Biochemist: What surface does this antibody Fv cover on Chlorovirus glutaredoxin?

The target sequence is: MSFKLFVRPGCPYSTKAKRELTKHGKKYISVSCKDVDDLKAKLKEHKLRIPKVLTFPRVYNGSRLIGGCDDLVKHLRK

The starting heavy and light chains are: VH: QVQLVQSGAEVKKPGASVKVSCKAFGYTFTDYDIHWVRQAPGQGLEWVGWIYPRNGRTRYAQKFQGRVTMTRDTSISTAYMELSRLRSDDTAVYYCARENAFKLRGFDSWGQGTMVTVSS VL: DIQMTQSPSSVSASVGDRVTIACQASQYISLGLNWYQQRPGKAPQLLIYAASKLQSGVPSRFSGSGSGTDFTLTINSLQPEDFATYYCQQDIGLIFTFGGGTKLEIK

Predicted starting complex, target first:
């Protein structure tokens, strides 16, 4: 499975998330989103459920919501 | 308690290589990143790169790409930095430092530093 | 890369003074800024992480503030042991960068 990161331009936590994925040898794609409405649209385009928390970054592994940057770090370092 | 102990000072000629070691005590070695930071005499701190000890993945500052190699031996909780094709402006104190694996907590423990002198 | 600019490069102050040191990032780094103290001949030591959080064992006369691109380290009631060089450092980017340092001299 591959990670998908939904990011807002200029978001430093998107960069930290990418760094953590790289540290753990995980492939990922990054989807740039203008705002929350664009995030919802992009999630629908990728056939992903819209999460309760709509902040950046949003991180998925396949169809599974991981969460934000802190959630990704916890997930990868288990 | 938590401690990083580095190998001793090195004197090298231009063109040689140096390998500095950093042995970790008092924590789970594979749960923390190891960073290398250098400081030329009278100068500021310069980040060289990091290694993630669990899988050995690395990232280097562009300036050192192609000349630096960071490795580790998890069986003895030791990280290494090797710098090749040394030149006089590589003369510096080289520090190792750890970074918390789970939180952004800074470099919370540093080795004592290793002086590397490159002179012809 | 994210450049970190510190000012001033040096400052002289007396025991008991309040000192502020500035650090500016070339890009938005949210709260991803750390401060280190380096006494002469010693390794750096972490003072503050996440812009404002005091590291364990650091005296409360040290404080950090700011977010985004502009950050400040404040030392209230300067003590003789605070003679050192101070560095800011960002930890959000793909690589890590330090400011140029601020040397604090005690009069």
């Amino acid at each position: 499975m591959s990670f998908k990161l939904f990011v807002r331009p200029g978001c430093p936590y998107s960069t930290k998330a990418k760094r953590e994925l790289t540290k753990h040898g995980k492939k990922y794609i990054s989807v740039s989103c203008k705002d929350v409405d664009d995030l919802k649209a992009k999630l629908k385009e990728h056939k992903l459920r819209i999460p309760k928390v709509l902040t950046f970054p949003r991180v998925y592994n396949g169809s599974r919501l991981i969460g934000g940057c802190d959630d990704l770090v916890k997930h990868l370092r288990k | 308690q938590v401690q990083l102990v580095q190998s001793g000072a090195e004197v090298k000629k231009p063109g040689a290589s140096v390998k500095v070691s950093c042995k970790a005590f008092g924590y789970t070695f594979t749960d923390y990143d190891i960073h290398w930071v250098r400081q030329a005499p009278g100068q500021g701190l310069e980040w060289v790169g990091w290694i993630y000890p669990r899988n050995g993945r690395t990232r280097y500052a562009q300036k050192f790409q192609g000349r630096v190699t960071m490795t580790r031996d998890t069986s003895i909780s030791t990280a290494y930095m090797e710098l090749s094709r040394l030149r006089s402006d590589d003369t510096a104190v080289y520090y190792c430092a750890r970074e918390n694996a789970f939180k952004l907590r800074g470099f919370d423990s540093w080795g004592q530093g290793t002086m590397v002198t490159v002179s012809s | 890369d994210i450049q970190m600019t510190q000012s001033p490069s040096s400052v002289s102050a007396s025991v008991g003074d309040r000192v502020t040191i500035a650090c500016q990032a070339s890009q938005y780094i949210s709260l991803g800024l750390n401060w280190y103290q380096q006494r002469p001949g010693k390794a750096p030591q972490l003072l503050i992480y996440a812009a404002s959080k005091l590291q364990s064992g650091v005296p409360s006369r040290f404080s950090g503030s700011g977010s985004g691109t502009d950050f400040t380290l404040t030392i209230n009631s300067l003590q003789p042991e605070d003679f050192a060089t101070y560095y800011c450092q960002q930890d959000i980017g793909l690589i890590f960068t330090f400011g140029g340092g601020t040397k604090l001299e005690i009069k």

Structural biologist: A mostly helical face rich in lysine and arginine, including target Lys16, Arg19, Lys23 and Arg77, with Pro12 and Tyr13 alongside. Every structure and binding outcome here is computed, not measured. Numbering runs sequentially along each chain, and binder residues are labelled heavy or light.

Biochemist: Say we put heavy Asp33→Arg into the binder. Gain, loss, or no real change?

Structural biologist: A predicted loss. This CDR-H1 aspartate forms a salt bridge with target Lys23. The variant has no reliable pose, but arginine probably turns that attraction into repulsion.

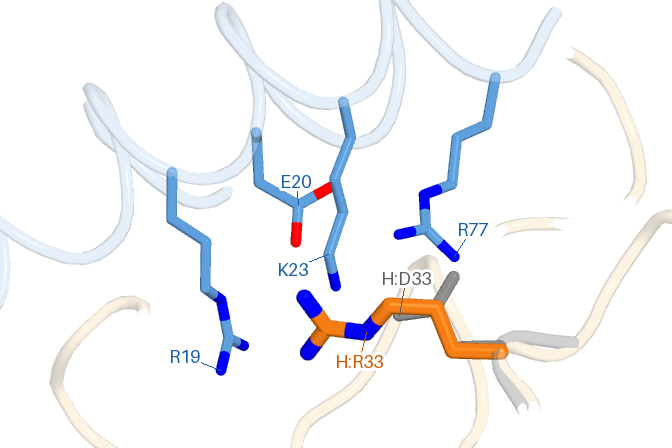
Heavy Asp33→Arg, overlaid on the parent's pose, with the old side chain gray, the new orange, and target Arg19, Glu20, Lys23 and Arg77 blue. In every panel, a dashed line is a polar contact in that particular model; the discussion ignores those that don't recur across predictions.

Biochemist: Is light Phe96→Arg a stronger binder than the parent?

Structural biologist: No, it is predicted weaker. The CDR-L3 ring lies against target Arg19. The replacement's position is uncertain, but it likely trades that packing for neighbouring positive charges.

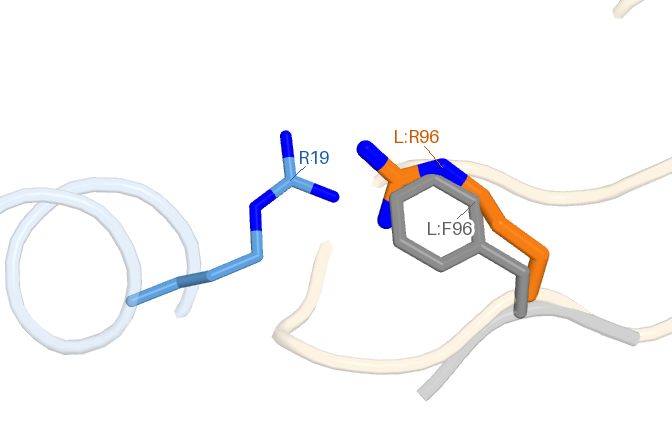
Light Phe96→Arg, overlaid on the parent's pose beside target Arg19.

Biochemist: Is binding diminished by light Ser30→His with light Ile92→Trp?

Structural biologist: Yes, in the prediction. Light Ser30 grazes target Pro12 and Tyr13, while light Ile92 rests against both. Larger rings may crowd this patch, but without a dependable pose or separate edits, neither takes the blame.

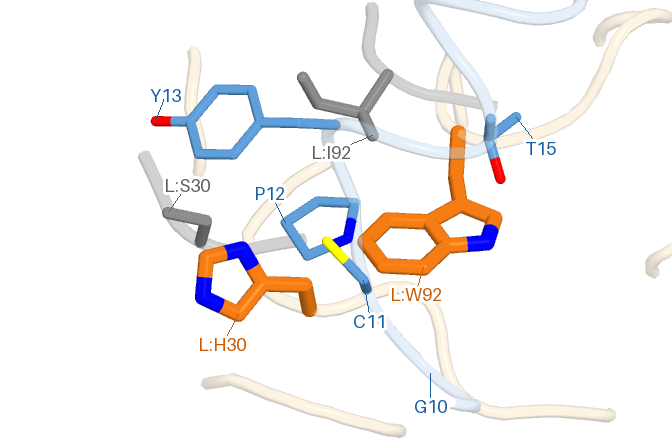
Light Ser30→His and Ile92→Trp with target Gly10, Cys11, Pro12, Tyr13 and Thr15.

Biochemist: Suppose we make heavy Lys103→Gly. Gain or loss?

Structural biologist: A predicted gain, and this design becomes the parent. The CDR-H3 lysine has no steady partner, whereas glycine's backbone hydrogen-bonds to target Lys16 and Asp70. Shedding a long, positive side chain may let the loop settle against this basic face. Target Arg77 also leaves heavy Phe102 for heavy Asp31, which offers packing, a salt bridge and a backbone hydrogen bond.

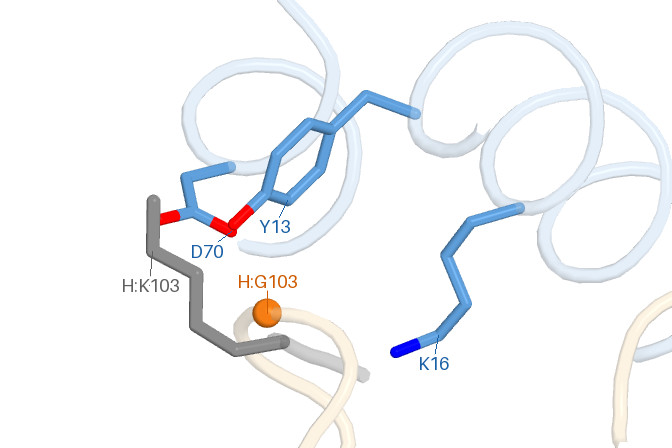
Heavy Lys103→Gly, with the earlier binder overlaid on the new pose, beside target Tyr13, Lys16 and Asp70.

Biochemist: Does heavy Arg54→Glu bind more strongly than this parent?

Structural biologist: No, it is modelled as far weaker. The CDR-H2 arginine packs against target Arg77 despite their like charges. Glutamate looks complementary, yet yields no trustworthy pose, so the packing may matter more than the repulsion.

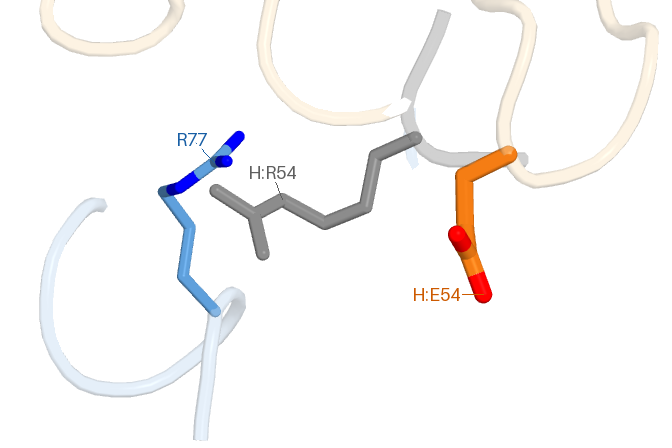
Heavy Arg54→Glu beside target Arg77.

Biochemist: Does heavy Arg54→Ser diminish binding?

Structural biologist: Yes, predicted binding falls sharply. Serine removes the like charge near target Arg77, but this pose is unresolved too. Both replacements are shorter, suggesting that arginine's reach and flat end are useful here.

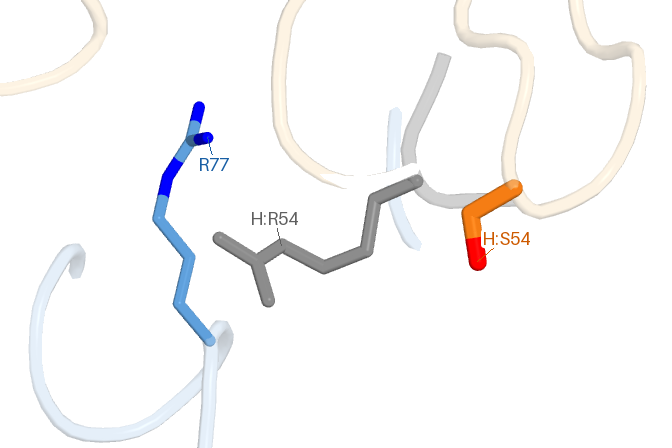
Heavy Arg54→Ser beside target Arg77.

Biochemist: Say we combine heavy Asp33→Lys and heavy Phe102→Ala. Gain or loss?

Structural biologist: A large predicted loss. In the parent, heavy Asp33 pairs with target Lys23, though close to negative Glu20, and heavy Phe102 covers target Asp70, Val73 and Lys74. The variant cannot be placed reliably; charge reversal, ring removal or both could be responsible.

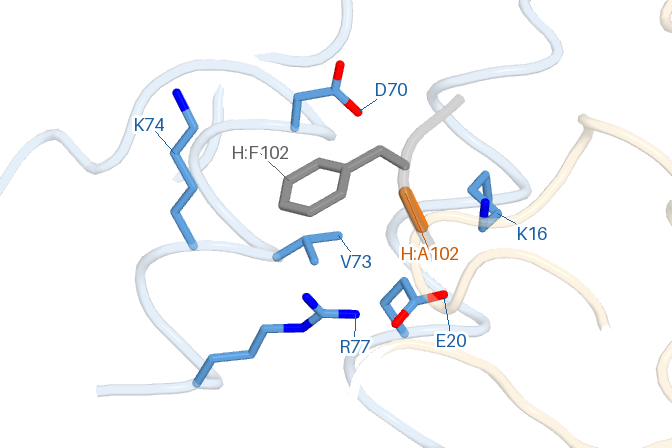
Heavy Phe102→Ala, overlaid on the parent's pose near target Asp70, Val73, Lys74 and Arg77.

Biochemist: Is light Ser30→Arg stronger than the parent?

Structural biologist: No, it is computed to be weaker. This CDR-L1 serine only brushes target Gly10 and Pro12. Arginine's placement is unclear, though this and the earlier histidine design would fit a preference for something small.

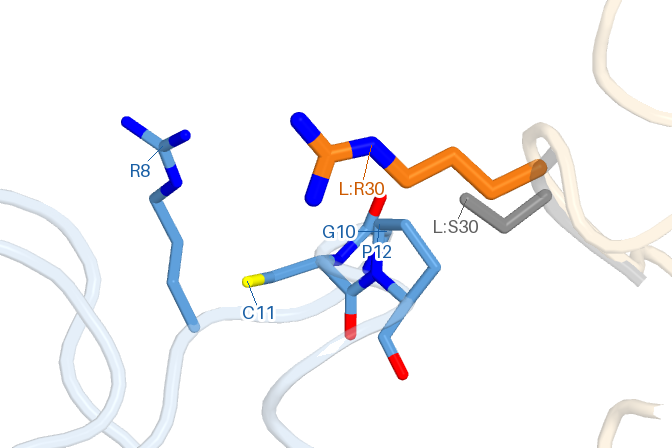
Light Ser30→Arg, overlaid on the parent's pose near target Arg8, Gly10, Cys11 and Pro12.

Biochemist: Is binding reduced with heavy Phe102→Tyr?

Structural biologist: Yes, it is predicted to drop. Tyrosine adds just a hydroxyl to the ring lying on target Asp70, Val73 and Lys74. Burying that polar group may be costly, but there is no firm pose to confirm it.

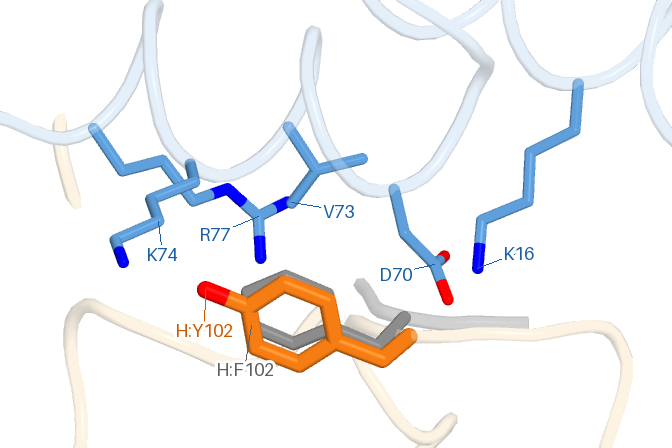
Heavy Phe102→Tyr with target Lys16, Asp70, Val73, Lys74 and Arg77.

Biochemist: Take heavy Tyr52→Ile with heavy Ala101→Val. Gain, loss, or neither?

Structural biologist: A large predicted gain, and both edits carry forward. Heavy Ile52 keeps tyrosine's packing against target Lys23 and His24 but gives up the hydrogen bond to His24. Heavy Val101 retains the backbone bond to target Lys16, and its branched side chain now reaches Val73 and Arg77. That added packing plausibly helps, though neither edit is isolated.

Elsewhere, target Arg77 leaves heavy Asp31 and forms a salt bridge with heavy Asp33. Heavy Arg54 and Arg57 gain hydrogen bonds to the backbones of target Arg77 and Lys23, respectively.

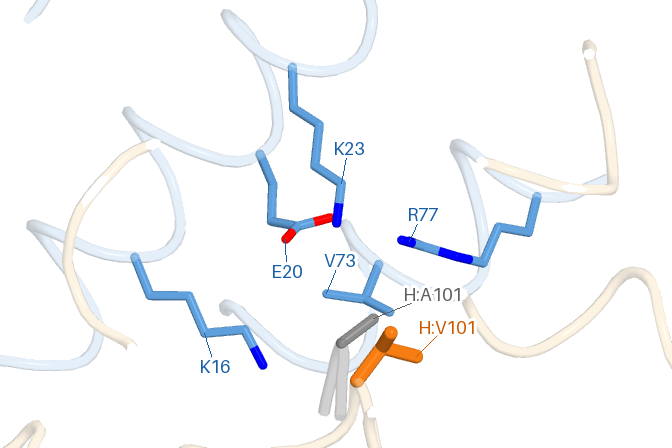
Heavy Ala101→Val with target Lys16, Glu20, Lys23, Val73 and Arg77.

Biochemist: Is heavy Phe102→Met with light Leu31→Asp a stronger binder?

Structural biologist: No, far weaker by prediction. Methionine touches the same target residues as the ring, but aspartate only skims target Pro12, where leucine packs. Heavy Gly103 loses its backbone bonds, and heavy Leu104 loses target Tyr13. Either a floppier CDR-H3 side chain or a charge beside proline could unsettle the interface.

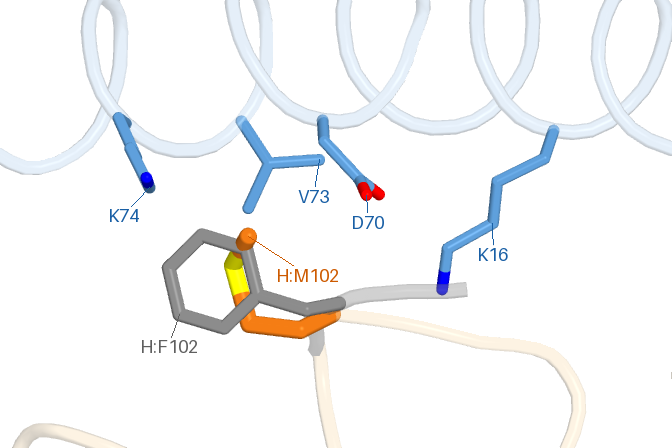
Heavy Phe102→Met with target Lys16, Asp70, Val73 and Lys74.

Biochemist: Does heavy Arg57→Leu with light Leu94→Ile diminish binding?

Structural biologist: Yes, modelled binding declines. Heavy Leu57 still meets target His24 but cannot donate arginine's hydrogen bond to the Lys23 backbone. Light residue 94 shifts from target Lys23 to Arg19 and Thr22. Both edits give up contact with Lys23, a possible explanation.

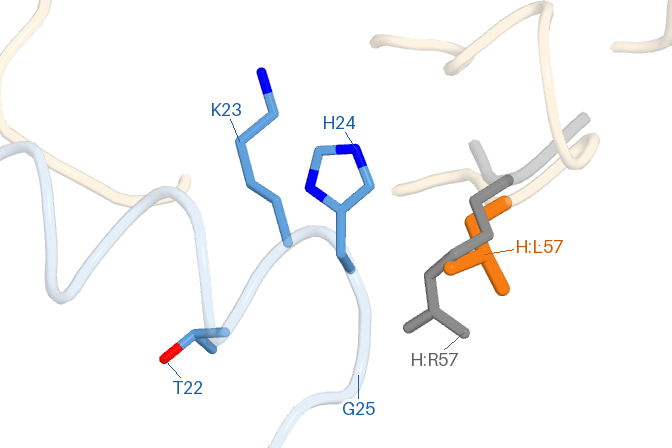
Heavy Arg57→Leu with target Thr22, Lys23, His24 and Gly25.

Biochemist: Say we introduce heavy Val101→Glu and heavy Phe102→Arg. Which way does binding go?

Structural biologist: Far down, in the prediction. The parent's hydrophobic pair covers target Val73 and its helical neighbours. No convincing pose emerges, but charged replacements probably resist giving up their water to sit there.

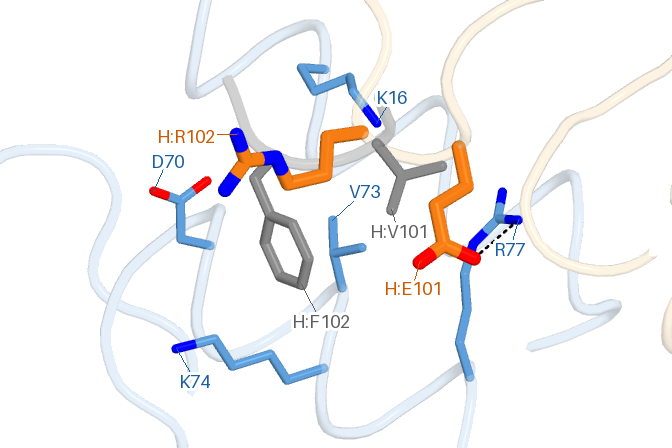
Heavy Val101→Glu and Phe102→Arg with target Lys16, Asp70, Val73, Lys74 and Arg77.

Biochemist: Does heavy Gly103→Tyr with light Ile92→His beat the parent?

Structural biologist: No, it is predicted far weaker. Tyrosine keeps the backbone bonds, packs against target Tyr13 and Asp70, and adds a hydrogen bond to Asp70. Heavy Asp31 also regains its backbone bond to target Arg77. However, light His92 keeps only target Thr15, losing Pro12, as does light Ser30. Uncovering Pro12 may hurt, but the contacts don't explain so large a drop.

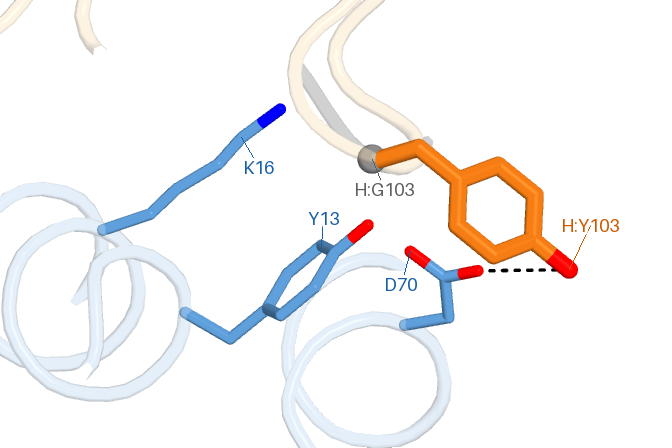
Heavy Gly103→Tyr with target Tyr13, Lys16 and Asp70.

Biochemist: Is binding diminished with light Gly32→Phe?

Structural biologist: No, predicted binding is enhanced, making this the parent. Glycine has no steady contact, while the new CDR-L1 ring lies against target Pro12, Thr15 and Lys16. Filling that space apparently outweighs the costs: light Ser30 and Ile92 release target Pro12, and light Ser30 loses a hydrogen bond to the target's Gly10 backbone.

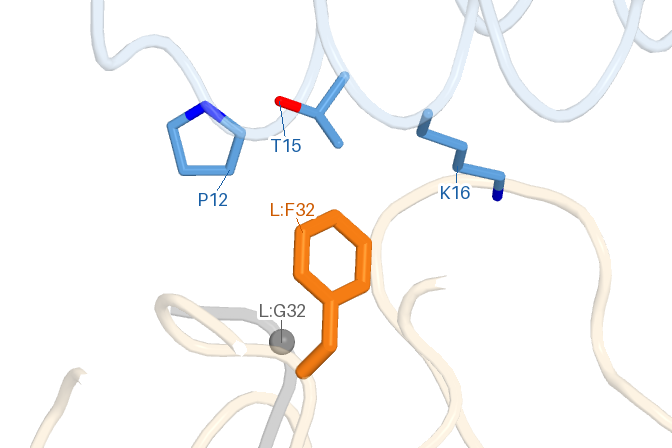
Light Gly32→Phe with target Pro12, Thr15 and Lys16.

Biochemist: Suppose we add light Gly93→Ser. Gain, loss, or no real change?

Structural biologist: No real change is predicted, so the parent stays. Either residue merely grazes target Arg19. Light Ile92 picks up target Thr15, and light Leu94 picks up target Arg19 and Thr22, without evident benefit.

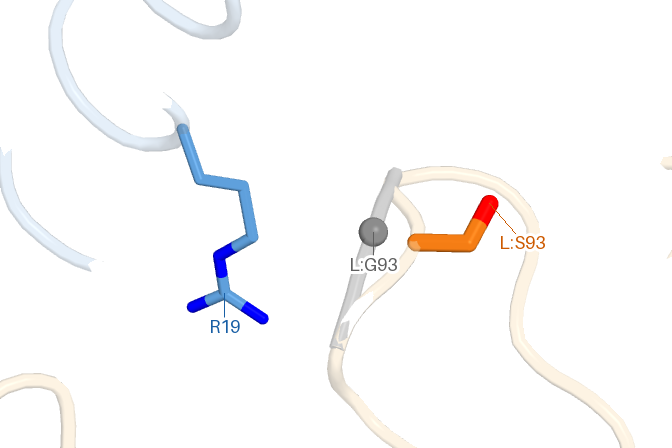
Light Gly93→Ser beside target Arg19.

Biochemist: Is heavy Leu104→Val with light Leu94→Asp stronger?

Structural biologist: No, it is computed to be far weaker. The shorter valine keeps target Tyr13 but loses Lys16. Aspartate replaces leucine's packing against target Lys23 with glancing contacts, and heavy Asp33 ends up near like-charged target Glu20. Lost packing at either position could contribute.

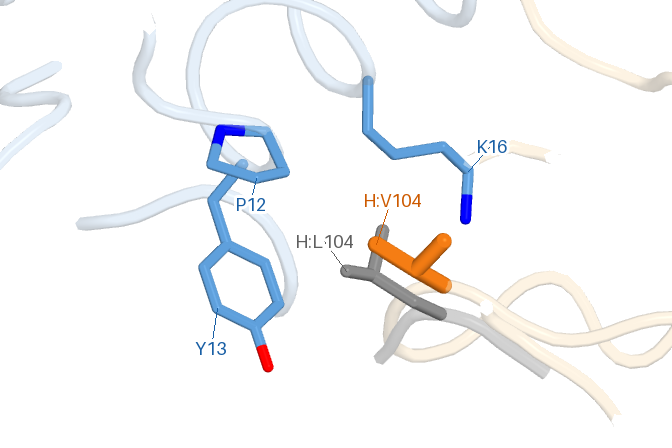
Heavy Leu104→Val with target Pro12, Tyr13 and Lys16.

Biochemist: Which design comes out best overall?

Structural biologist: The one carrying heavy Tyr52→Ile, Ala101→Val and Lys103→Gly, plus light Gly32→Phe. It is predicted to bind far better than the start, with a confidently modelled interface.

Its sequence is: VH: QVQLVQSGAEVKKPGASVKVSCKAFGYTFTDYDIHWVRQAPGQGLEWVGWIIPRNGRTRYAQKFQGRVTMTRDTSISTAYMELSRLRSDDTAVYYCARENVFGLRGFDSWGQGTMVTVSS VL: DIQMTQSPSSVSASVGDRVTIACQASQYISLFLNWYQQRPGKAPQLLIYAASKLQSGVPSRFSGSGSGTDFTLTINSLQPEDFATYYCQQDIGLIFTFGGGTKLEIK

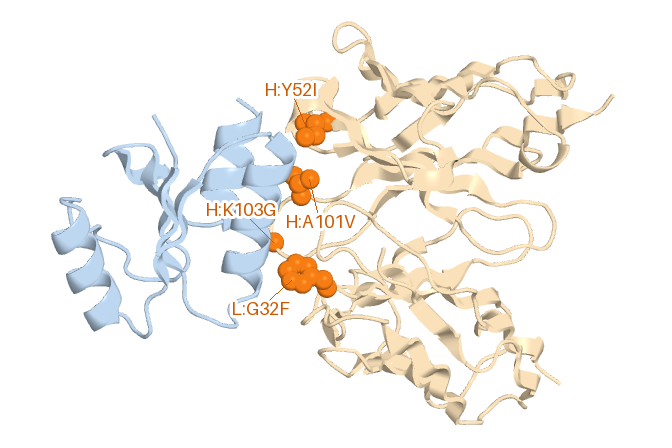
The final complex, with the target pale blue, the binder pale orange, and side chains differing from the start as orange spheres.

Biochemist: So what does this target want from a binder?

Structural biologist: The predictions favor well-placed acids amid close packing. Heavy Asp33 pairs with target Lys23 and Arg77, and heavy Glu99 with target Arg19 and Lys23. In CDR-H3, they favor hydrophobic heavy Val101 and Phe102 over target Val73, a small heavy Gly103 whose backbone meets target Lys16 and Asp70, and heavy Leu104 reaching target Tyr13 and Lys16.

Nonpolar light Leu31 and Phe32 cover target Pro12, while heavy Trp50, heavy Ile52 and light Leu94 surround target Lys23. Long arginines at heavy 54 and 57 reach the target's backbone.

The predictions discourage positive charge at heavy 33 and 103 or light 30 and 96, shortening heavy Arg54, and even an added hydroxyl on heavy Phe102. Paired edits also caution against putting charges in hydrophobic positions. Basic as this face is, an acid appears to be a poor trade for a side chain that already packs well.